The target is MAA8898_03561, a bacterial protein of the UPF0235 family. Its binding site combines a short helix, neighboring strands and their loops, and the binder is a nanobody. All structures and binding outcomes here are computed predictions, with no measurements behind them.

Target sequence: MTLPDLSDLATPGTTFDVRVTPKAARNEIRRDATGLRVSVTTVPEGGKATAAVIKLLAKAIGVPKSRIDLVRGETSRDKVFRITD

Starting nanobody, numbered sequentially along the chain: QVQLQESGGGLVQAGGSLRLSCAAAGRIPSNYSMGWFRQAPGKEREFVGTMFLPSDYTYYADSVKGRFIISRDNAKNTVYLQMNSLKPEDTAVYYCAALSGYHFSEKYAEYWGQGTQVTVSS

Initially, binder CDR2 lies against target Asp8, Leu9 and Arg31 to Ala33, while CDR3 reaches the target strand containing Thr15, Phe16 and Asp17. Every mutation is in the binder. Each variant is made from, and compared with, the best design so far, called the reference.

## Variant 1: His103 to Gln

His103 in CDR3 hydrogen-bonds to target Thr15, including its backbone, and to Asp17, and packs against Thr15 and Phe16. The predicted result of changing it to Gln is an improvement, and this variant becomes the reference.

Gln103 keeps hydrogen bonds to Thr15 and Asp17 but loses the backbone bond and the packing, while binder Tyr102 gains contact with target Gly35. A flexible amide may suit these polar partners, though the contacts do not clearly explain the gain.

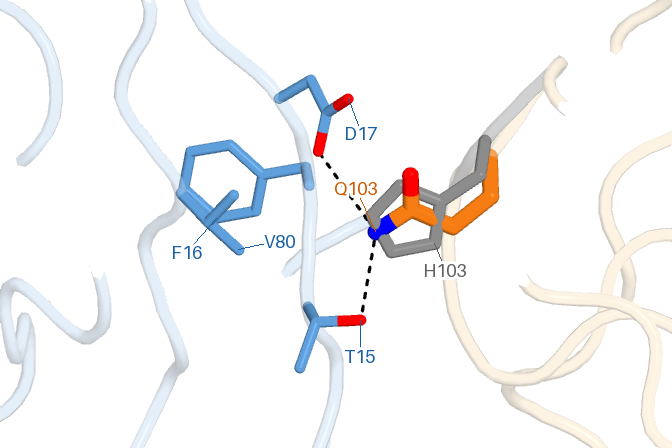
His103 to Gln beside target Thr15, Phe16 and Asp17, with the old side chain gray, the new one orange and target residues blue. These views use one predicted model apiece and draw its polar contacts as dashes; the text counts only contacts that most of the models share.

## Variant 2: Tyr102 to Lys

Tyr102 in CDR3 packs against target Leu9, Phe16, Arg31, Gly35 and Leu36, hydrogen-bonds to Arg31, and pairs backbone to backbone with Thr15. In the Lys variant, predicted recognition of the target is far poorer than in the reference.

No reliable binding arrangement emerges. Lysine probably suits this spot badly because it brings positive charge to a largely nonpolar patch bordered by an arginine.

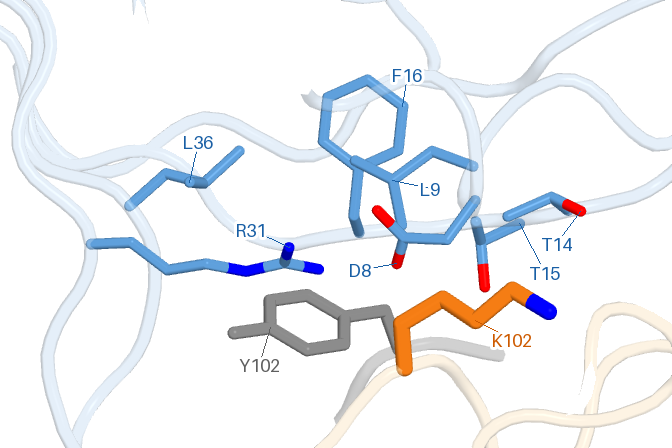
Tyr102 to Lys near target Leu9, Phe16, Arg31 and Leu36.

## Variant 3: Tyr57 to Glu

Tyr57 in CDR2 rests against target Arg31. Modelling its replacement by Glu suggests much poorer binding.

The binder's placement becomes uncertain. Although glutamate could in principle form a salt bridge with arginine, the broad aromatic face of tyrosine may matter more here than an opposite charge.

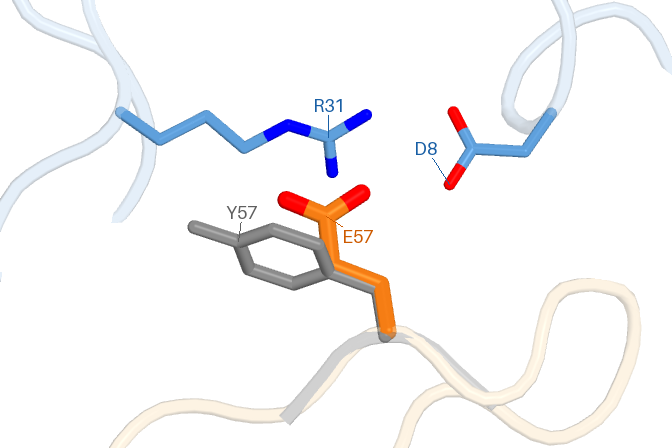
Tyr57 to Glu, overlaid on the reference pose near target Asp8 and Arg31.

## Variant 4: Tyr102 to His

This mutation puts a smaller ring in place of Tyr102, which spans target Leu9, Phe16 and Leu36 and bonds to Arg31. Tyr102 to His sharply weakens predicted binding.

The complex cannot be modelled with confidence. Being shorter and more polar, histidine probably neither covers the nonpolar patch as well nor reproduces the bond to Arg31.

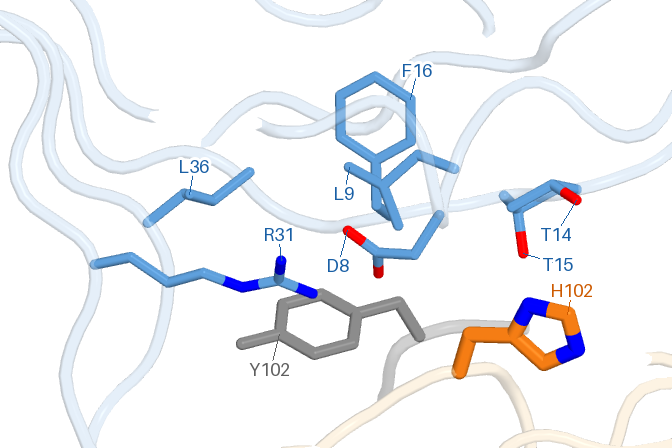
Tyr102 to His near target Leu9, Phe16, Arg31 and Leu36.

## Variant 5: Pro54 to Lys

Pro54 in CDR2 only grazes target Asp8. As a result of its mutation to Lys, predicted affinity increases, and Lys54 joins Gln103 in the reference.

Lys54 packs against Asp8. Its greater reach and positive charge plausibly complement this acidic residue, although no salt bridge is evident. Removing proline may also relax the loop.

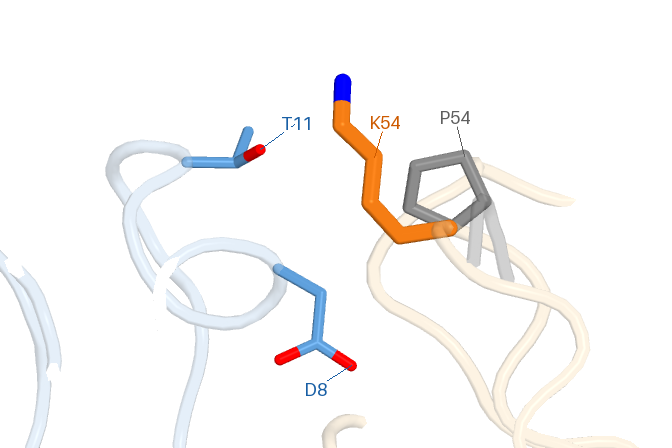
Pro54 to Lys beside target Asp8 and Thr11.

## Variant 6: Lys54 to Arg, Tyr59 to Phe, Gly101 to Met, Tyr102 to Leu

In CDR2, Lys54 touches target Asp8, and Tyr59 packs against target Asp32 and Ala33, bonding to the Ala33 backbone. In CDR3, Gly101 brushes target Thr15 and Tyr102 covers the patch around target Phe16. With these mutations, predicted affinity is greatly diminished versus the reference.

No dependable pose is found. Lost tyrosine hydroxyls or added bulk at position 101 could contribute, but the effects cannot be separated.

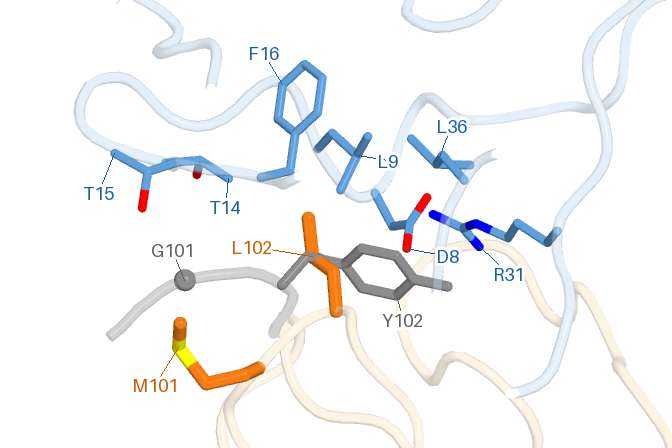
Tyr102 to Leu and Gly101 to Met near target Leu9, Thr15, Phe16 and Arg31.

## Variant 7: Ser55 to Thr, Tyr57 to Arg, Tyr102 to Asp, Tyr108 to Phe

Ser55 in CDR2 and Tyr108 in CDR3 each bond to and pack against a target aspartate, Asp8 and Asp17 respectively. Tyr57 and Tyr102 both contact target Arg31. In summary, this set is a large predicted setback.

The binding geometry is unresolved. Arg57 may repel Arg31, and Asp102 would bring charge to nonpolar surroundings, but neither mutation is tested alone.

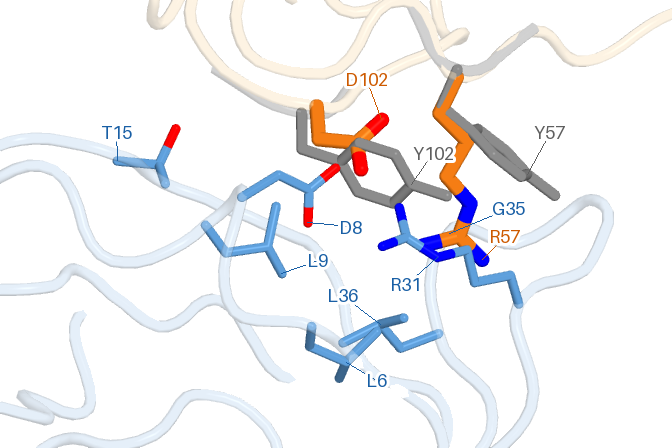
Tyr102 to Asp and Tyr57 to Arg, overlaid on the reference pose near target Leu9, Arg31 and Leu36.

## Variant 8: Tyr102 to Leu

Here Leu alone replaces Tyr102, the partner of target Leu9, Phe16, Arg31 and Leu36. In this variant, computed recognition of the target falls far below that of the reference.

The model offers no trustworthy complex. Leucine is nonpolar but shorter and cannot hydrogen-bond through its side chain, so with the rest of the loop unchanged it apparently cannot stand in for tyrosine.

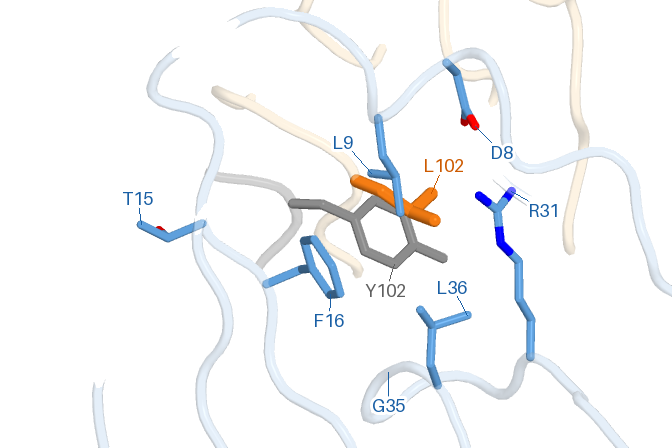
Tyr102 to Leu near target Leu9, Phe16, Arg31 and Leu36.

## Variant 9: Phe104 to Arg

Phe104 in CDR3 lies against Ala33 and Gly35 in a target loop. Modelling Arg at this position suggests much poorer binding.

The nanobody no longer docks convincingly. These small target residues offer a surface that suits a flat ring, and in this reference a charged, flexible side chain probably gains nothing to offset the lost packing.

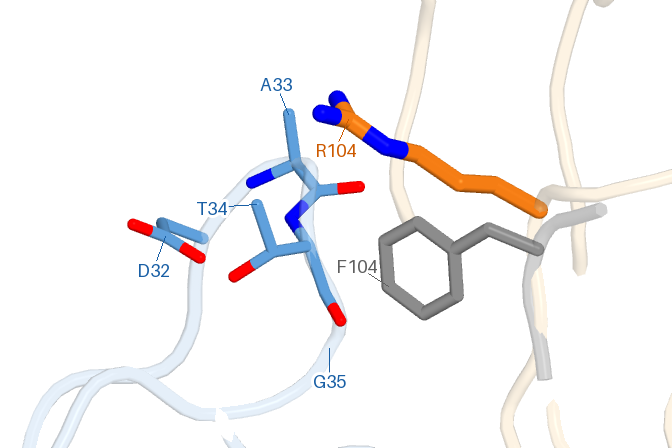
Phe104 to Arg, overlaid on the reference pose beside target Asp32 to Gly35.

## Variant 10: Tyr102 to Phe

This mutation keeps the ring that packs on target Leu9 and Phe16 and removes only the hydroxyl. Tyr102 to Phe is predicted to weaken binding severely.

The pose is again uncertain. The result suggests that, in this arrangement of CDR3, the hydroxyl matters as well as the ring, probably through its bond to target Arg31.

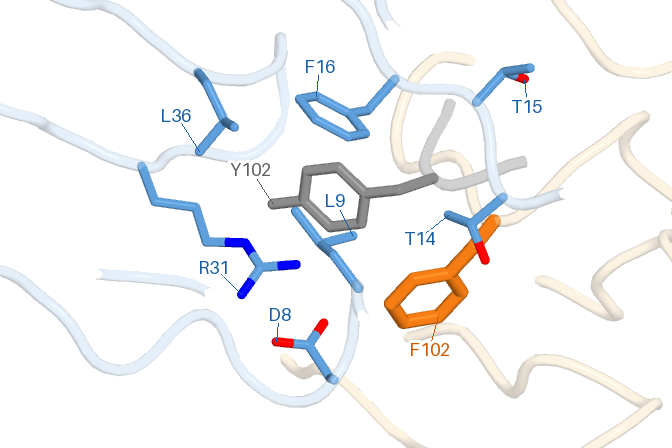
Tyr102 to Phe near target Leu9, Phe16, Arg31 and Leu36.

## Variant 11: Phe52 to His

Phe52 in CDR2 packs against Asp8 and Leu9 of the target helix. As a result of its mutation to His, expected affinity decreases steeply.

No well-defined complex is obtained. A smaller, polar ring is probably a poorer cover for Leu9, even though it might hydrogen-bond to Asp8.

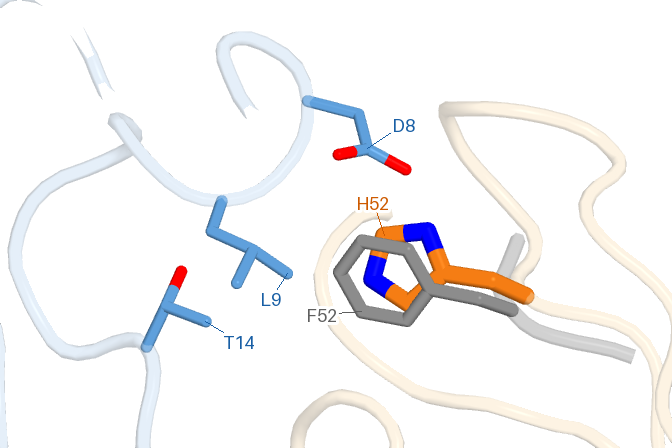
Phe52 to His, overlaid on the reference pose near target Asp8, Leu9 and Thr14.

## Variant 12: Asp56 to Gly, Ser100 to Ala, Tyr102 to Val, Phe104 to Arg

Asp56 in CDR2 has no consistent target contact, and Ser100 in CDR3 bonds through its backbone to target Thr15. Tyr102 and Phe104 pack around target Phe16 and Gly35, respectively. For this combination, predicted affinity is greatly diminished versus the reference.

The binder's position cannot be established. Both aromatic side chains are lost, apparently without compensation, but no single mutation can be blamed.

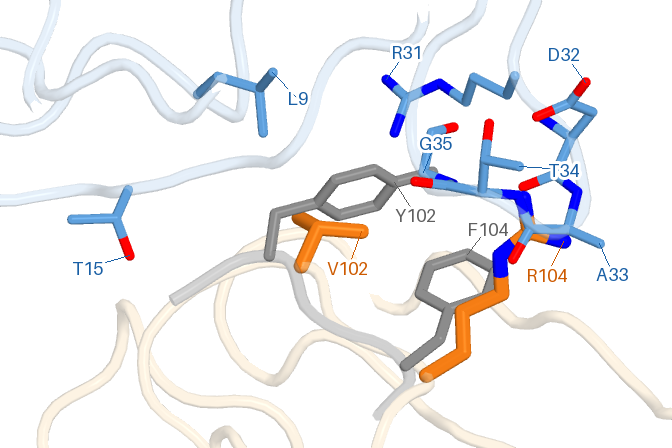
Tyr102 to Val and Phe104 to Arg, overlaid on the reference pose near target Leu9, Arg31 and Gly35.

## Variant 13: Asp56 to Gly, Tyr102 to Leu, Gln103 to His, Phe104 to Arg

Asp56 makes no lasting contact, while Gln103 bonds to target Asp17. Tyr102 spans target Leu9, Phe16 and Arg31, and Phe104 rests on target Ala33 and Gly35. The predicted result is an improvement, and all four mutations enter the reference.

Leu102 packs on Phe16 and pairs its backbone with those of Thr15 and Asp17. His103 bonds to Thr15 and Asp17 and packs along all three residues. Arg104 bonds to Asp17 through its own backbone, and Gly56 has no steady contact.

Elsewhere, binder Asn31 loses target Thr11 but bonds to target Thr14, which Phe52 now also touches, and Lys54 bonds to Thr11. Tyr59 loses its packing on target Asp32 and its bond to Ala33.

CDR3 appears to exchange aromatic packing for closer pairing with the target strand. That could explain why Leu102 and Arg104, each damaging alone, are accepted here, and why His103 can return. The gain belongs to the combination.

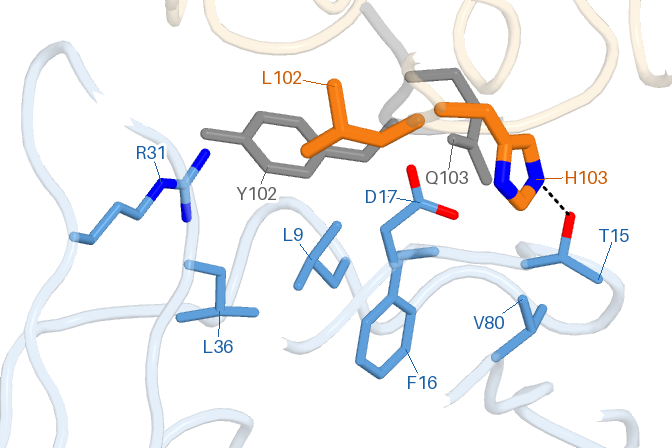
Tyr102 to Leu and Gln103 to His beside target Thr15, Phe16 and Asp17.

## Variant 14: Ser55 to Asp, Thr58 to Leu, His103 to Arg, Arg104 to Ser

In CDR2, Ser55 bonds to target Asp8 and Thr58 skims target Asp32 and Ala33. His103 lies along target Thr15 to Asp17, and the Arg104 backbone bonds to Asp17. In this variant, predicted recognition is far poorer than in the reference.

No credible pose remains. Asp55 could repel Asp8, and Arg103 may fit the strand poorly, though their contributions are not isolated.

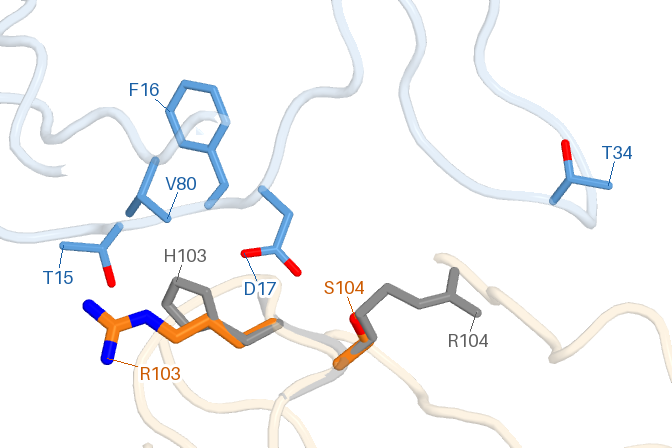
His103 to Arg and Arg104 to Ser, overlaid on the reference pose near target Thr15, Phe16 and Asp17.

## Variant 15: Gly101 to Asp

Gly101 makes only slight contact with target Thr15. Modelling Asp here suggests much poorer binding.

The predicted docking becomes unreliable, which so slight a contact does not explain. Glycine sits between binder residues whose backbones bond to Thr15, so its small size or flexibility may let the loop approach the strand.

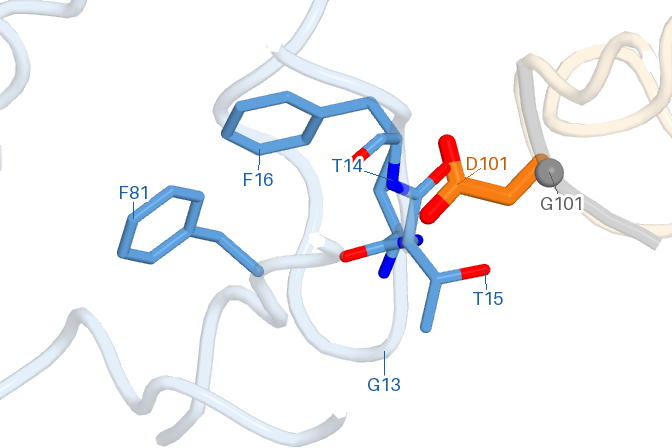
Gly101 to Asp, overlaid on the reference pose near target Gly13 to Phe16.

## Variant 16: Ser55 to Arg

Ser55 packs against target Asp8 and hydrogen-bonds to it. Its mutation to Arg greatly weakens predicted binding.

The complex is poorly defined. Despite its complementary charge, arginine is probably too long for a position where a small hydroxyl already reaches Asp8, and target Arg31 nearby may repel it.

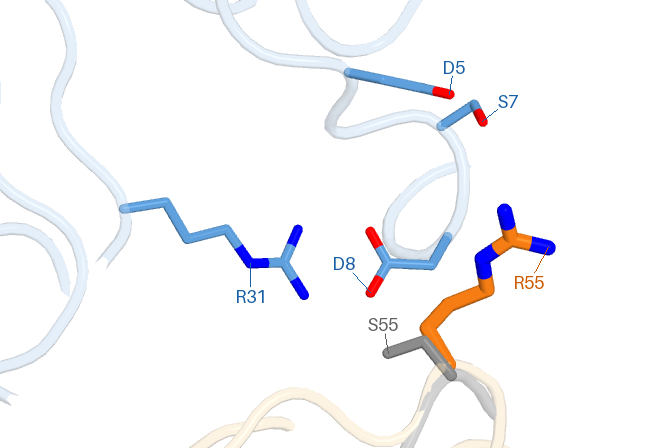
Ser55 to Arg, overlaid on the reference pose near target Asp5, Ser7, Asp8 and Arg31.

## Variant 17: Lys54 to Val, Tyr57 to Gln, Tyr59 to Ile, His103 to Asn

Lys54 bonds to target Thr11. Tyr57 packs on target Arg31 and bonds to the backbone of Asp32 and Gly35, while Tyr59 covers target Ala33 to Gly35. His103 engages target Thr15 to Asp17. As a result of these mutations, predicted affinity decreases sharply.

No convincing binding mode appears. Contacts on both sides of the site are probably disturbed together, leaving individual effects unknown.

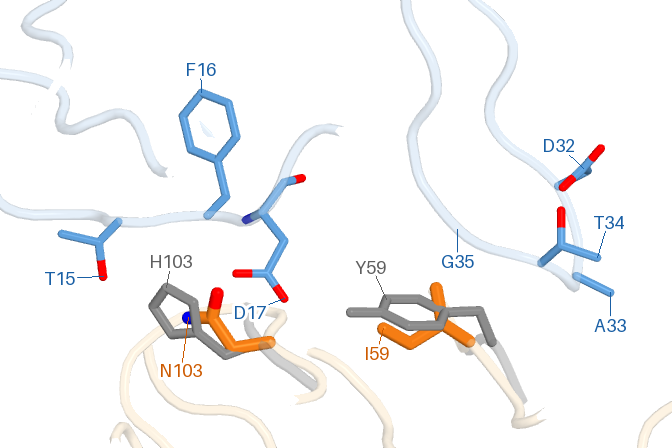
His103 to Asn and Tyr59 to Ile, overlaid on the reference pose near target Thr15 to Asp17 and Asp32 to Gly35.

## What the predictions favor

The best design is variant 13, which has a confidently modelled interface and far better predicted binding than the start. Its net mutations are Pro54 to Lys, Asp56 to Gly, Tyr102 to Leu and Phe104 to Arg.

Final sequence: QVQLQESGGGLVQAGGSLRLSCAAAGRIPSNYSMGWFRQAPGKEREFVGTMFLKSGYTYYADSVKGRFIISRDNAKNTVYLQMNSLKPEDTAVYYCAALSGLHRSEKYAEYWGQGTQVTVSS

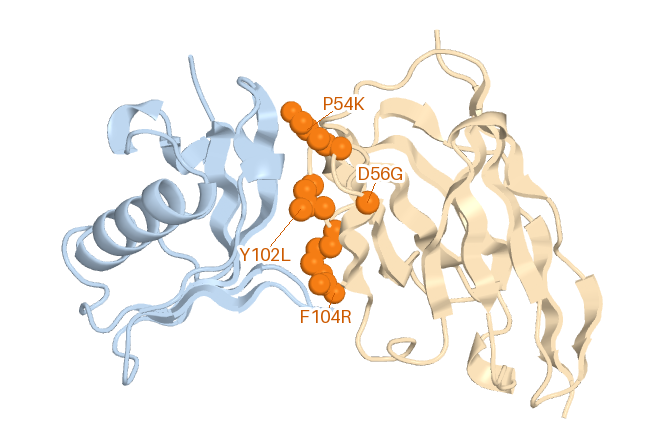
The whole final complex, with the target pale blue, the binder pale orange and side chains that differ from the start as orange spheres.

Along the target strand from Thr15 to Asp17, the predictions favor backbone hydrogen bonds from CDR3, glycine at binder position 101, and His or Gln at 103 to bond with the polar side chains. Positions 102 and 104 depend on context. Tyr102 and Phe104 tolerate none of the single replacements tried, whereas Leu102 and Arg104 are favored in the combination with His103 and Gly56.

At the target helix, the predictions favor nonpolar Phe52 against Leu9, small Ser55 bonded to Asp8, and Lys54 reaching toward Asp8 or Thr11. Against target Arg31 to Gly35, they favor keeping Tyr57, and probably Tyr59, which is changed only in groups.

They disfavor adding a side chain at 101, placing a polar ring at 52, and replacing a close-fitting residue merely to supply an opposite charge, as with Glu57 or Arg55.